The target was host specificity protein A, from an unclassified virus of the Studiervirinae; the sequence may represent one domain of it.

Target: MSYDVYYYKVSAGTEVVHKDDAERYAKAEGQDLERILDVISSMDRVEYYVCKKGTFEVVSMFALTVLEDMHHGKLAAFLADFTFEEYRNLGELAKTRMWYLKRFCETYGLTKYQRSRHLSESRQLVITKEV

Starting nanobody: QVQLQESGGGLVQAGGSLRLSCTASGRTFSTPTMGWFRQAPGKDREFVAAILWLGGSTDNAGSVKGRFTISRDNAKNTVYLQMNSLKPEDTAVYYCAAGHTVGGTEESDYDYWGQGTQVTVSS

The predicted pose of the binder on its target:
């Protein structure tokens, strides 16, 4: 495995564990850091930090929560899903991230997860998938 | 699996100092929080301090704040507890622990435990 993954169970109201990587992502992507931190910290969650093997260099960060969706019931939802540009589209990284998503779902008894993709400033696609 | 080995315990006079070490082996990246607990004779095990492998945030129990400092050496997979201004009431077996919970002060927040090292503070 090419990656080491650090993950933390964090209660709502507790700050994001590794704020520096959220800041680096927000700067690189032109996004509002304060809003990112507020959204993540508002929920009970698990924060995942994917690092290059044998280092503490974070290449991807995501946060998962259990969401009660009116249409689909309980599911895993991403509060954040960051992969730095130079690491996007790497098959082994994608497999590593999916492995931890599946473990999260197993831990919380979930069969579905939800992702979103921004299509424009006023449009967003929300996709619910089976695990 | 994470395996933890404490060292550095011993006998010290009140007002003295000791440094405890905890070396972690195995899949240490699967348990990113390291902590110290202690158990005095006839008492329940209590939280002392915790540190994160990534980011370096620390937390200390109020009773040891300002006297004990937790630190780490990631290259050696080792966590240290520097204990200064020791008091007889610090006499206990000190346990190293590893887990995933941020801000966890309960035994149930930690998944792996060392065997313990005795600290005795004489008056």
């Amino acid at each position: 495995m090419s990656y080491d993954v650090y993950y933390y169970k964090v209660s709502a109201g507790t700050e994001v564990v590794h704020k520096d990587d959220a800041e680096r992502y927000a700067k690189a992507e032109g996004q509002d850091l304060e809003r990112i931190l507020d959204v993540i910290s508002s929920m009970d969650r698990v924060e995942y930090y994917v690092c290059k093997k044998g280092t503490f260099e974070v290449v991807s960060m995501f946060a998962l929560t259990v969401l009660e969706d009116m249409h689909h019931g309980k599911l895993a939802a991403f509060l954040a899903d960051f992969t730095f540009e130079e690491y996007r589209n790497l098959g082994e990284l994608a497999k590593t991230r999916m492995w931890y998503l599946k473990r999260f779902c197993e831990t919380y008894g979930l069969t579905k997860y939800q992702r979103s993709r921004h299509l424009s400033e006023s449009r967003q696609l929300v996709i619910t998938k089976e695990v | 699996q994470v395996q933890l080995q404490e060292s550095g315990g011993g006998l010290v006079q009140a007002g003295g100092s000791l440094r405890l070490s905890c070396t972690a082996s195995g899949r240490t990246f699967s348990t990113p929080t390291m902590g110290w607990f202690r158990q005095a004779p006839g008492k329940d095990r209590e939280f002392v301090a915790a540190i994160l492998w990534l980011g370096g945030s620390t937390d200390n129990a109020g009773s040891v704040k300002g006297r004990f400092t937790i630190s780490r050496d990631n290259a050696k997979n080792t966590v240290y507890l520097q204990m200064n201004s020791l008091k007889p009431e610090d006499t206990a077996v000190y346990y190293c622990a590893a887990g995933h919970t941020v801000g966890g002060t309960e035994e149930s927040d930690y998944d792996y435990w060392g065997q313990g090292t005795q600290v005795t503070v004489s008056s």

The site centered on the target's strand from V5 to V10, with Y49 and C51 in another strand, loop residues T14, V17, H18, F56 and V58, and helical Y100 nearby. Numbering is sequential along each chain, rather than by an antibody scheme. All structures and binding effects were computed, not measured. Each mutant was made from, and compared with, the best design so far.

The first mutant replaced G with S at position 55, in CDR2. Predicted binding was stronger, and the replacement was kept. Glycine had grazed target H18, whereas serine grazed target V17. Such faint contacts hardly explain the gain; serine may have steadied the loop.

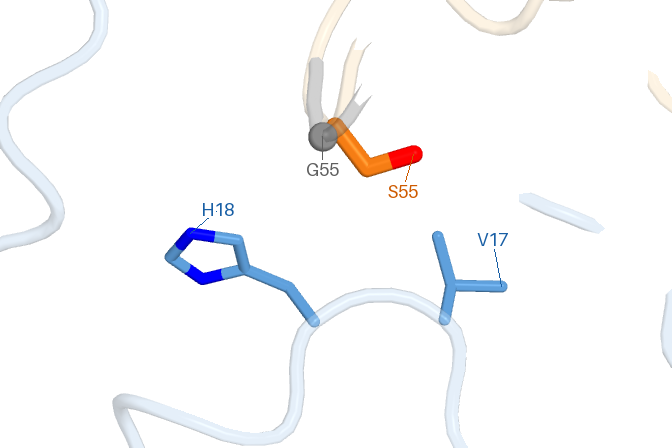
G to S at position 55 near target V17 and H18, with the old side chain gray, the new orange and target residues blue. Here and below, any dashes link polar atoms that lie close in one sampled model; the description keeps to bonds found in a majority of the models.

Replacing H with S at position 100, in CDR3, brought a large predicted loss. Histidine had packed against target Y7 and K9, hydrogen-bonded to Y7 and paired its backbone with that of K9. The mutant could not be placed reliably, suggesting that backbone pairing needed support from histidine's polar ring.

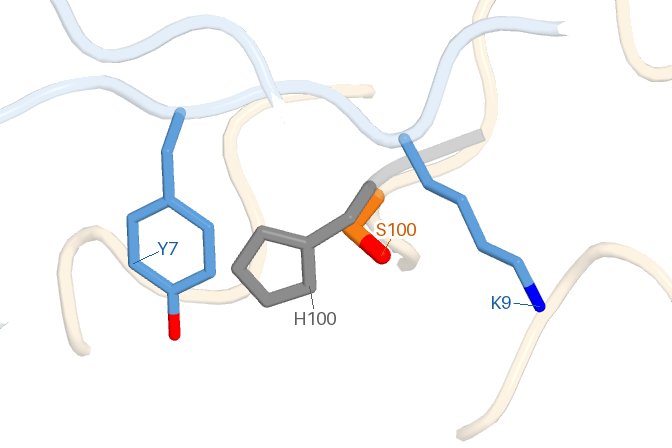
H to S at position 100, with target Y7 and K9.

With L to H at position 54, in CDR2, the nanobody was predicted to bind much worse. Leucine had nestled among target Y8, H18, Y49 and F56, its backbone hydrogen-bonding to Y8. No dependable arrangement emerged with histidine, which is probably too polar for this largely aromatic patch.

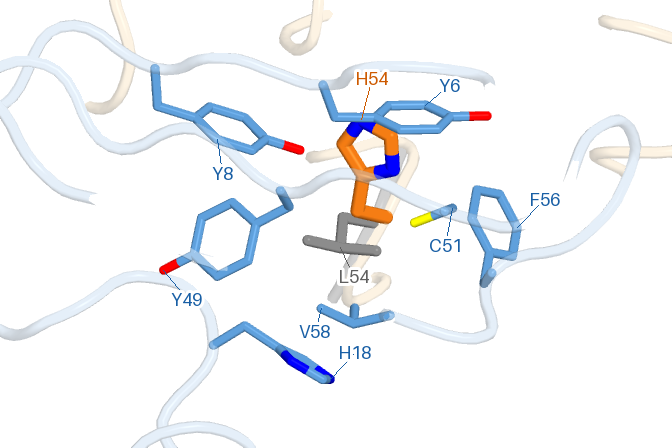
L to H at position 54, overlaid on the earlier pose, with target Y6, Y8, H18, Y49 and F56.

F to L at position 29, in CDR1, made predicted binding far weaker. Phenylalanine had rested against target D4 and Y6, while the mutant's placement was uncertain. Hydrophobicity alone was apparently insufficient here.

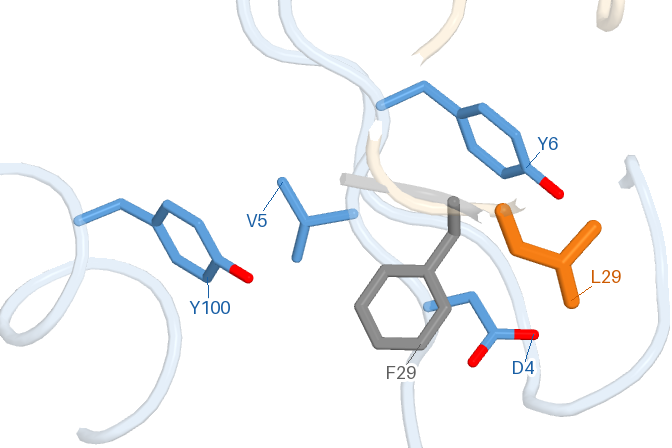
F to L at position 29, with target D4, V5, Y6 and Y100.

F to Y at position 29 gave a predicted loss. Tyrosine retained the ring but added a hydroxyl, and had no consistent contact with D4, Y6 or any other target residue. Both replacements may have disturbed a close fit of phenylalanine, against the target or within its own loop.

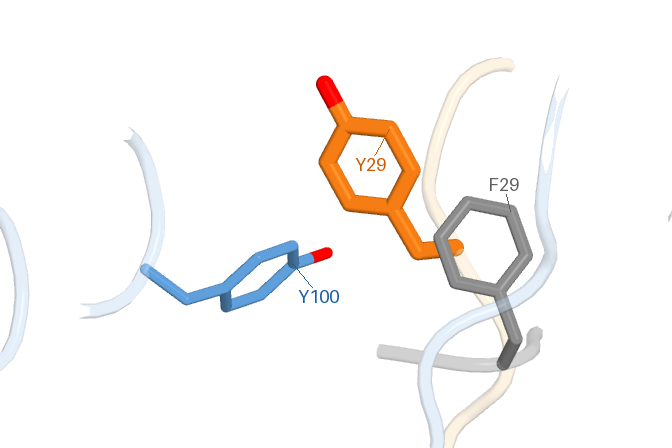
F to Y at position 29 near target Y100, with the old binder overlaid on the new pose.

R to K at position 27, in CDR1, left the nanobody much less likely to bind, by the model. Arginine had only brushed target Y100, and lysine preserved the charge, yet no reliable complex resulted. The contacts do not explain this.

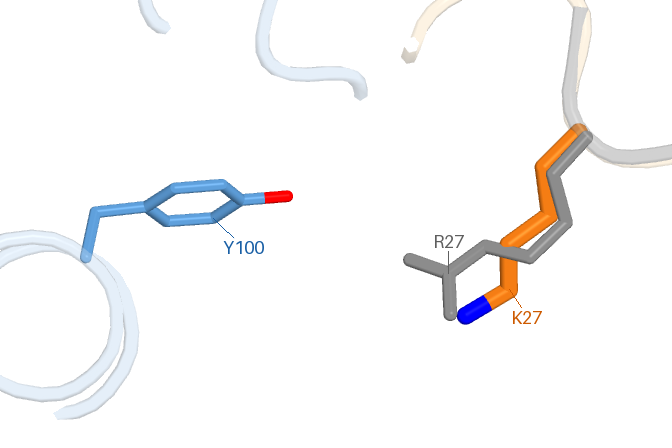
R to K at position 27, overlaid on the earlier pose, with target Y100.

The next mutant combined R to V at position 27, P to I at position 32 in CDR1, and L to D at position 52 in CDR2. Predicted binding was far weaker. Beyond arginine's light contact, proline had lain against target Y6, Y7 and Y8, and leucine against Y8. The mutant's position was unresolved. Burying a charge beside Y8 could be costly, but no single replacement could be blamed.

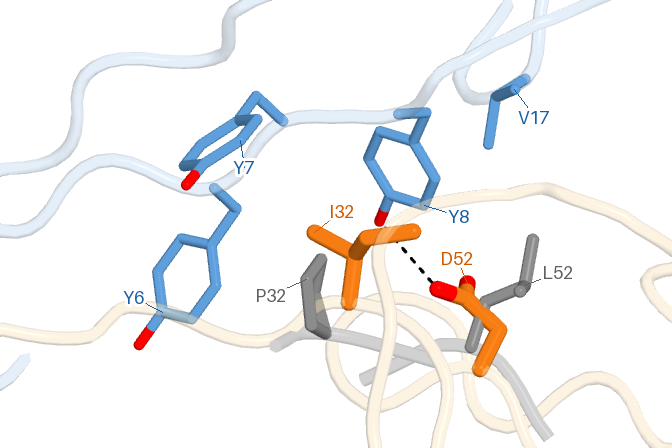
P to I at position 32 and L to D at position 52, with target Y6, Y7, Y8 and V17.

Within CDR1, T to D at position 28, T to S at position 31 and P to A at position 32 together produced a large predicted gain. Position 28 had no persistent target contact before or after, while S31 newly brushed target Y6. Alanine retained packing against target Y6 and Y8, gave up Y7, and formed a backbone hydrogen bond to Y8. Unlike proline, alanine has a backbone NH to donate, which may have helped, although its effect was not isolated. Binder F29 lost its packing against target D4 and Y6, so those contacts were dispensable in this setting. All three replacements were carried forward.

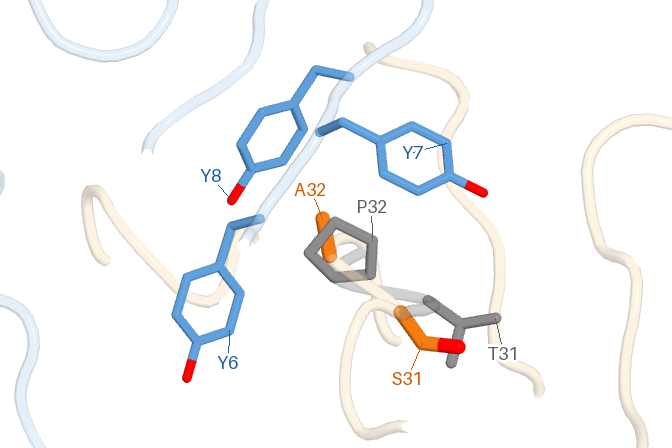
P to A at position 32 and T to S at position 31, with target Y6, Y7 and Y8.

S to P at position 55 was predicted to bind much worse. Serine had only grazed target V17, yet the mutant had no credible placement. Proline restricts the backbone and may have distorted the loop carrying binder L54.

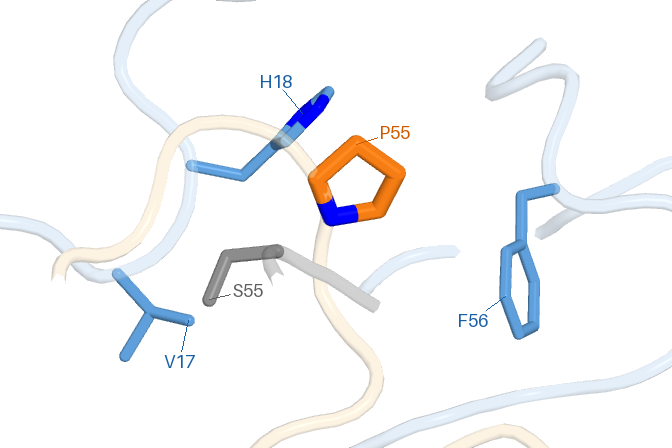
S to P at position 55, overlaid on the earlier pose, with target V17, H18 and F56.

A mutant with S to P at position 30 and T to W at position 33, both in CDR1, plus H to K at position 100, showed a large predicted loss. Serine had lightly touched target V5, Y6, Y7 and Y100, and threonine Y8. Histidine, in this design, had hydrogen-bonded to both the side chain and backbone of target Y7. With no trustworthy complex, the effects of stiffening, added bulk and losing histidine could not be separated.

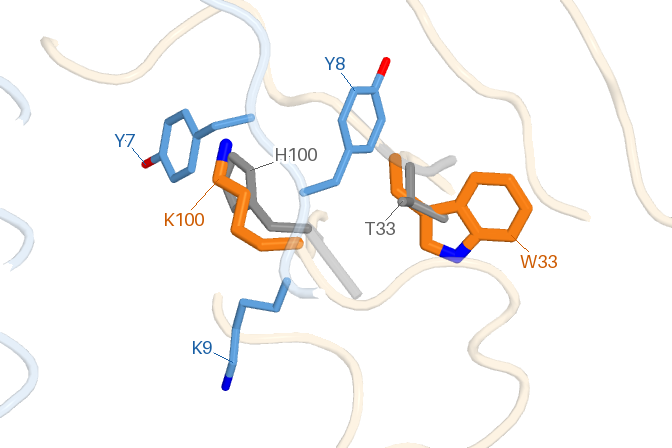
H to K at position 100 and T to W at position 33, with target Y7, Y8 and K9.

H to Y at position 100 made predicted binding much weaker. Histidine's fit against target Y7 and K9 gave way to an uncertain placement. Tyrosine can hydrogen-bond, but its longer side chain probably put the polar group in the wrong place.

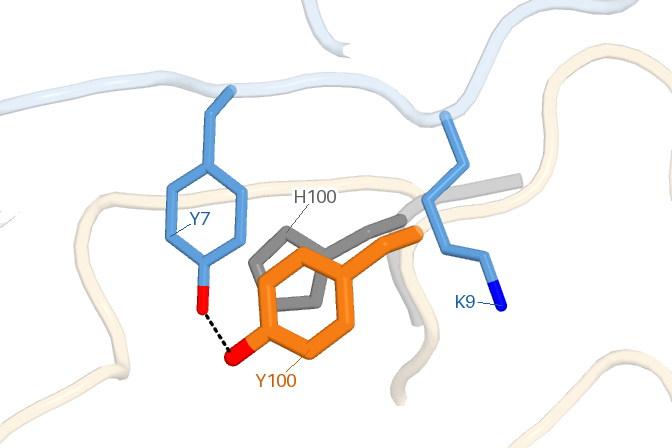
H to Y at position 100, with target Y7 and K9.

Combining D to T at position 28, A to P at position 32 and S to D at position 55 caused a large predicted loss. Position 28 still lacked steady contact, and D55 grazed target V17 as serine had. Proline regained packing on target Y7 but lost the backbone hydrogen bond to Y8, and binder V102 lost its packing on target V10. This was consistent with a benefit from alanine, though the other replacements may have contributed.

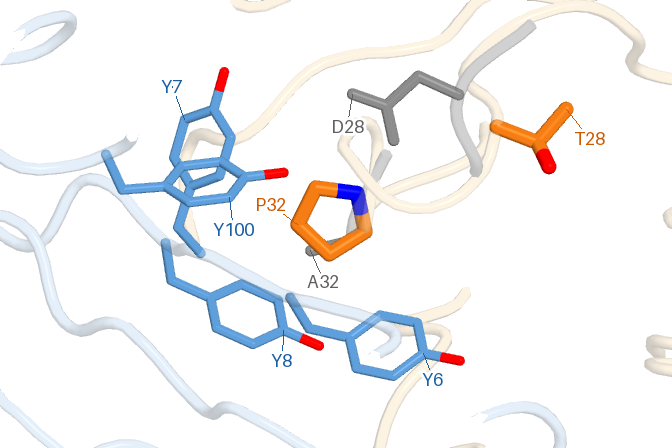
A to P at position 32 and D to T at position 28, with target Y6, Y7, Y8 and Y100.

With H to F at position 100, the nanobody was far less likely to bind, by the model, and could not be positioned with confidence. Phenylalanine lacks the ring nitrogens available to histidine for bonding with target Y7. Taken with serine and tyrosine, this suggested that both shape and polar geometry mattered.

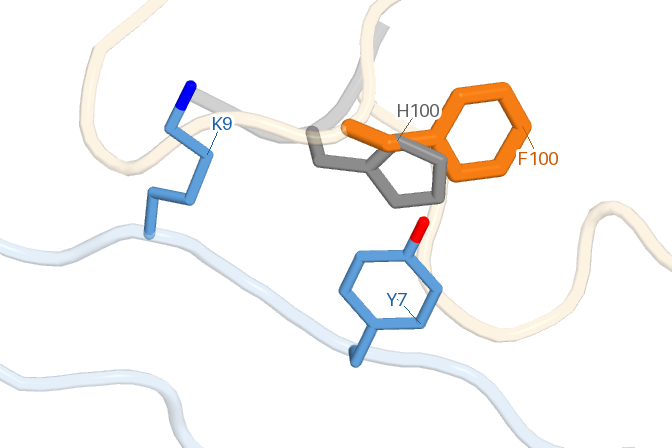
H to F at position 100, overlaid on the earlier pose, with target Y7 and K9.

S to L at position 30, A to F at position 32 and V to D at position 102, in CDR3, together made predicted binding far weaker. Serine and alanine had sat beside the target's tyrosine-rich strand, while valine had packed against target Y8 and V10 and paired backbones with K9. No reliable complex emerged. Crowding in CDR1 or a charge on the hydrophobic patch could each have been responsible.

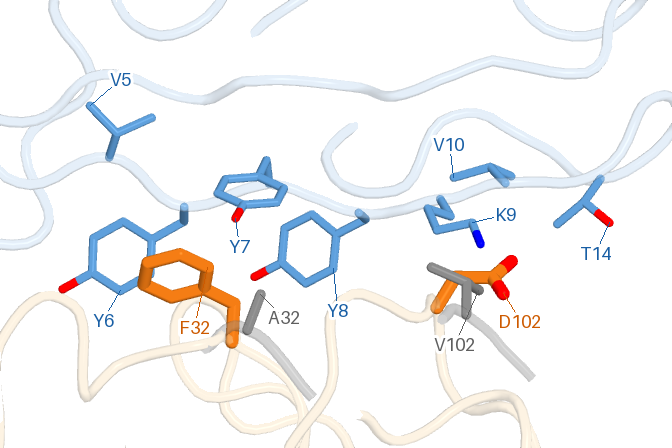
V to D at position 102 and A to F at position 32, with target V5 through V10 and T14.

A mutant carrying L to Q at position 54, H to Y at position 100 and T to Y at position 101 was predicted to bind much worse, and its placement was uncertain. It gave up the leucine in the target's aromatic patch and the histidine bonded to target Y7; threonine had merely brushed target K9. Tyrosine at position 100 had already caused a large predicted loss alone, so little could be inferred about the others.

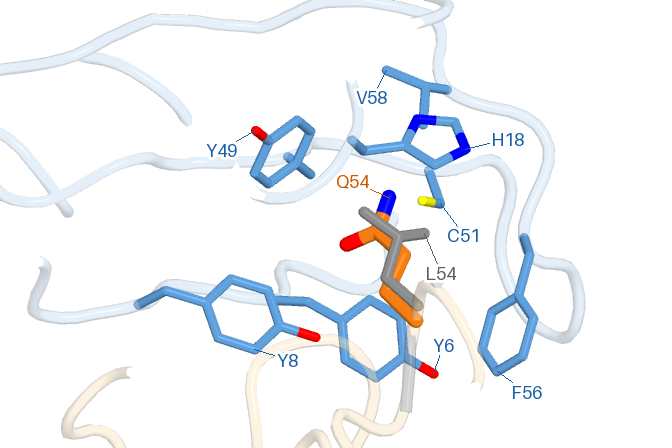
L to Q at position 54, overlaid on the earlier pose, with target Y6, Y8, H18, Y49 and F56.

The best design overall carried T to D at position 28, T to S at position 31, P to A at position 32 and G to S at position 55. It was predicted to bind far better than the starting nanobody, with moderate confidence in the modelled interface.

Final nanobody: QVQLQESGGGLVQAGGSLRLSCTASGRDFSSATMGWFRQAPGKDREFVAAILWLSGSTDNAGSVKGRFTISRDNAKNTVYLQMNSLKPEDTAVYYCAAGHTVGGTEESDYDYWGQGTQVTVSS

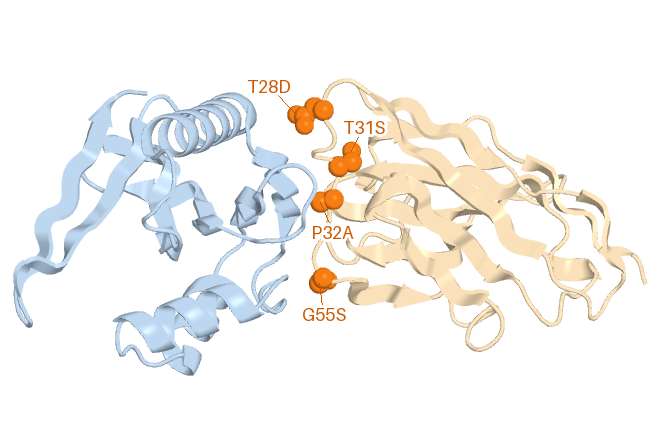
The final complex, with the target pale blue, the binder pale orange and side chains that differ from the start as orange spheres.

The predictions favored a binder that hydrogen-bonded along the target's Y7 to K9 stretch and covered the surrounding hydrophobic side chains. They favored histidine at binder position 100, leucine at 54, serine at 55 and, on evidence from combined replacements, a small residue with a free backbone NH at 32. Binder L52 and V102 supplied aliphatic packing around target Y8, W53 covered target Y6, and framework R72 and N74 lay against target F56, though none was varied alone. The predictions argued against replacing binder H100, putting polar residues at 54 or proline at 55, and assuming that conservative replacements at 27 or 29 are harmless. More tentatively, they disfavored bulk at 32 and negative charge at 52 or 102.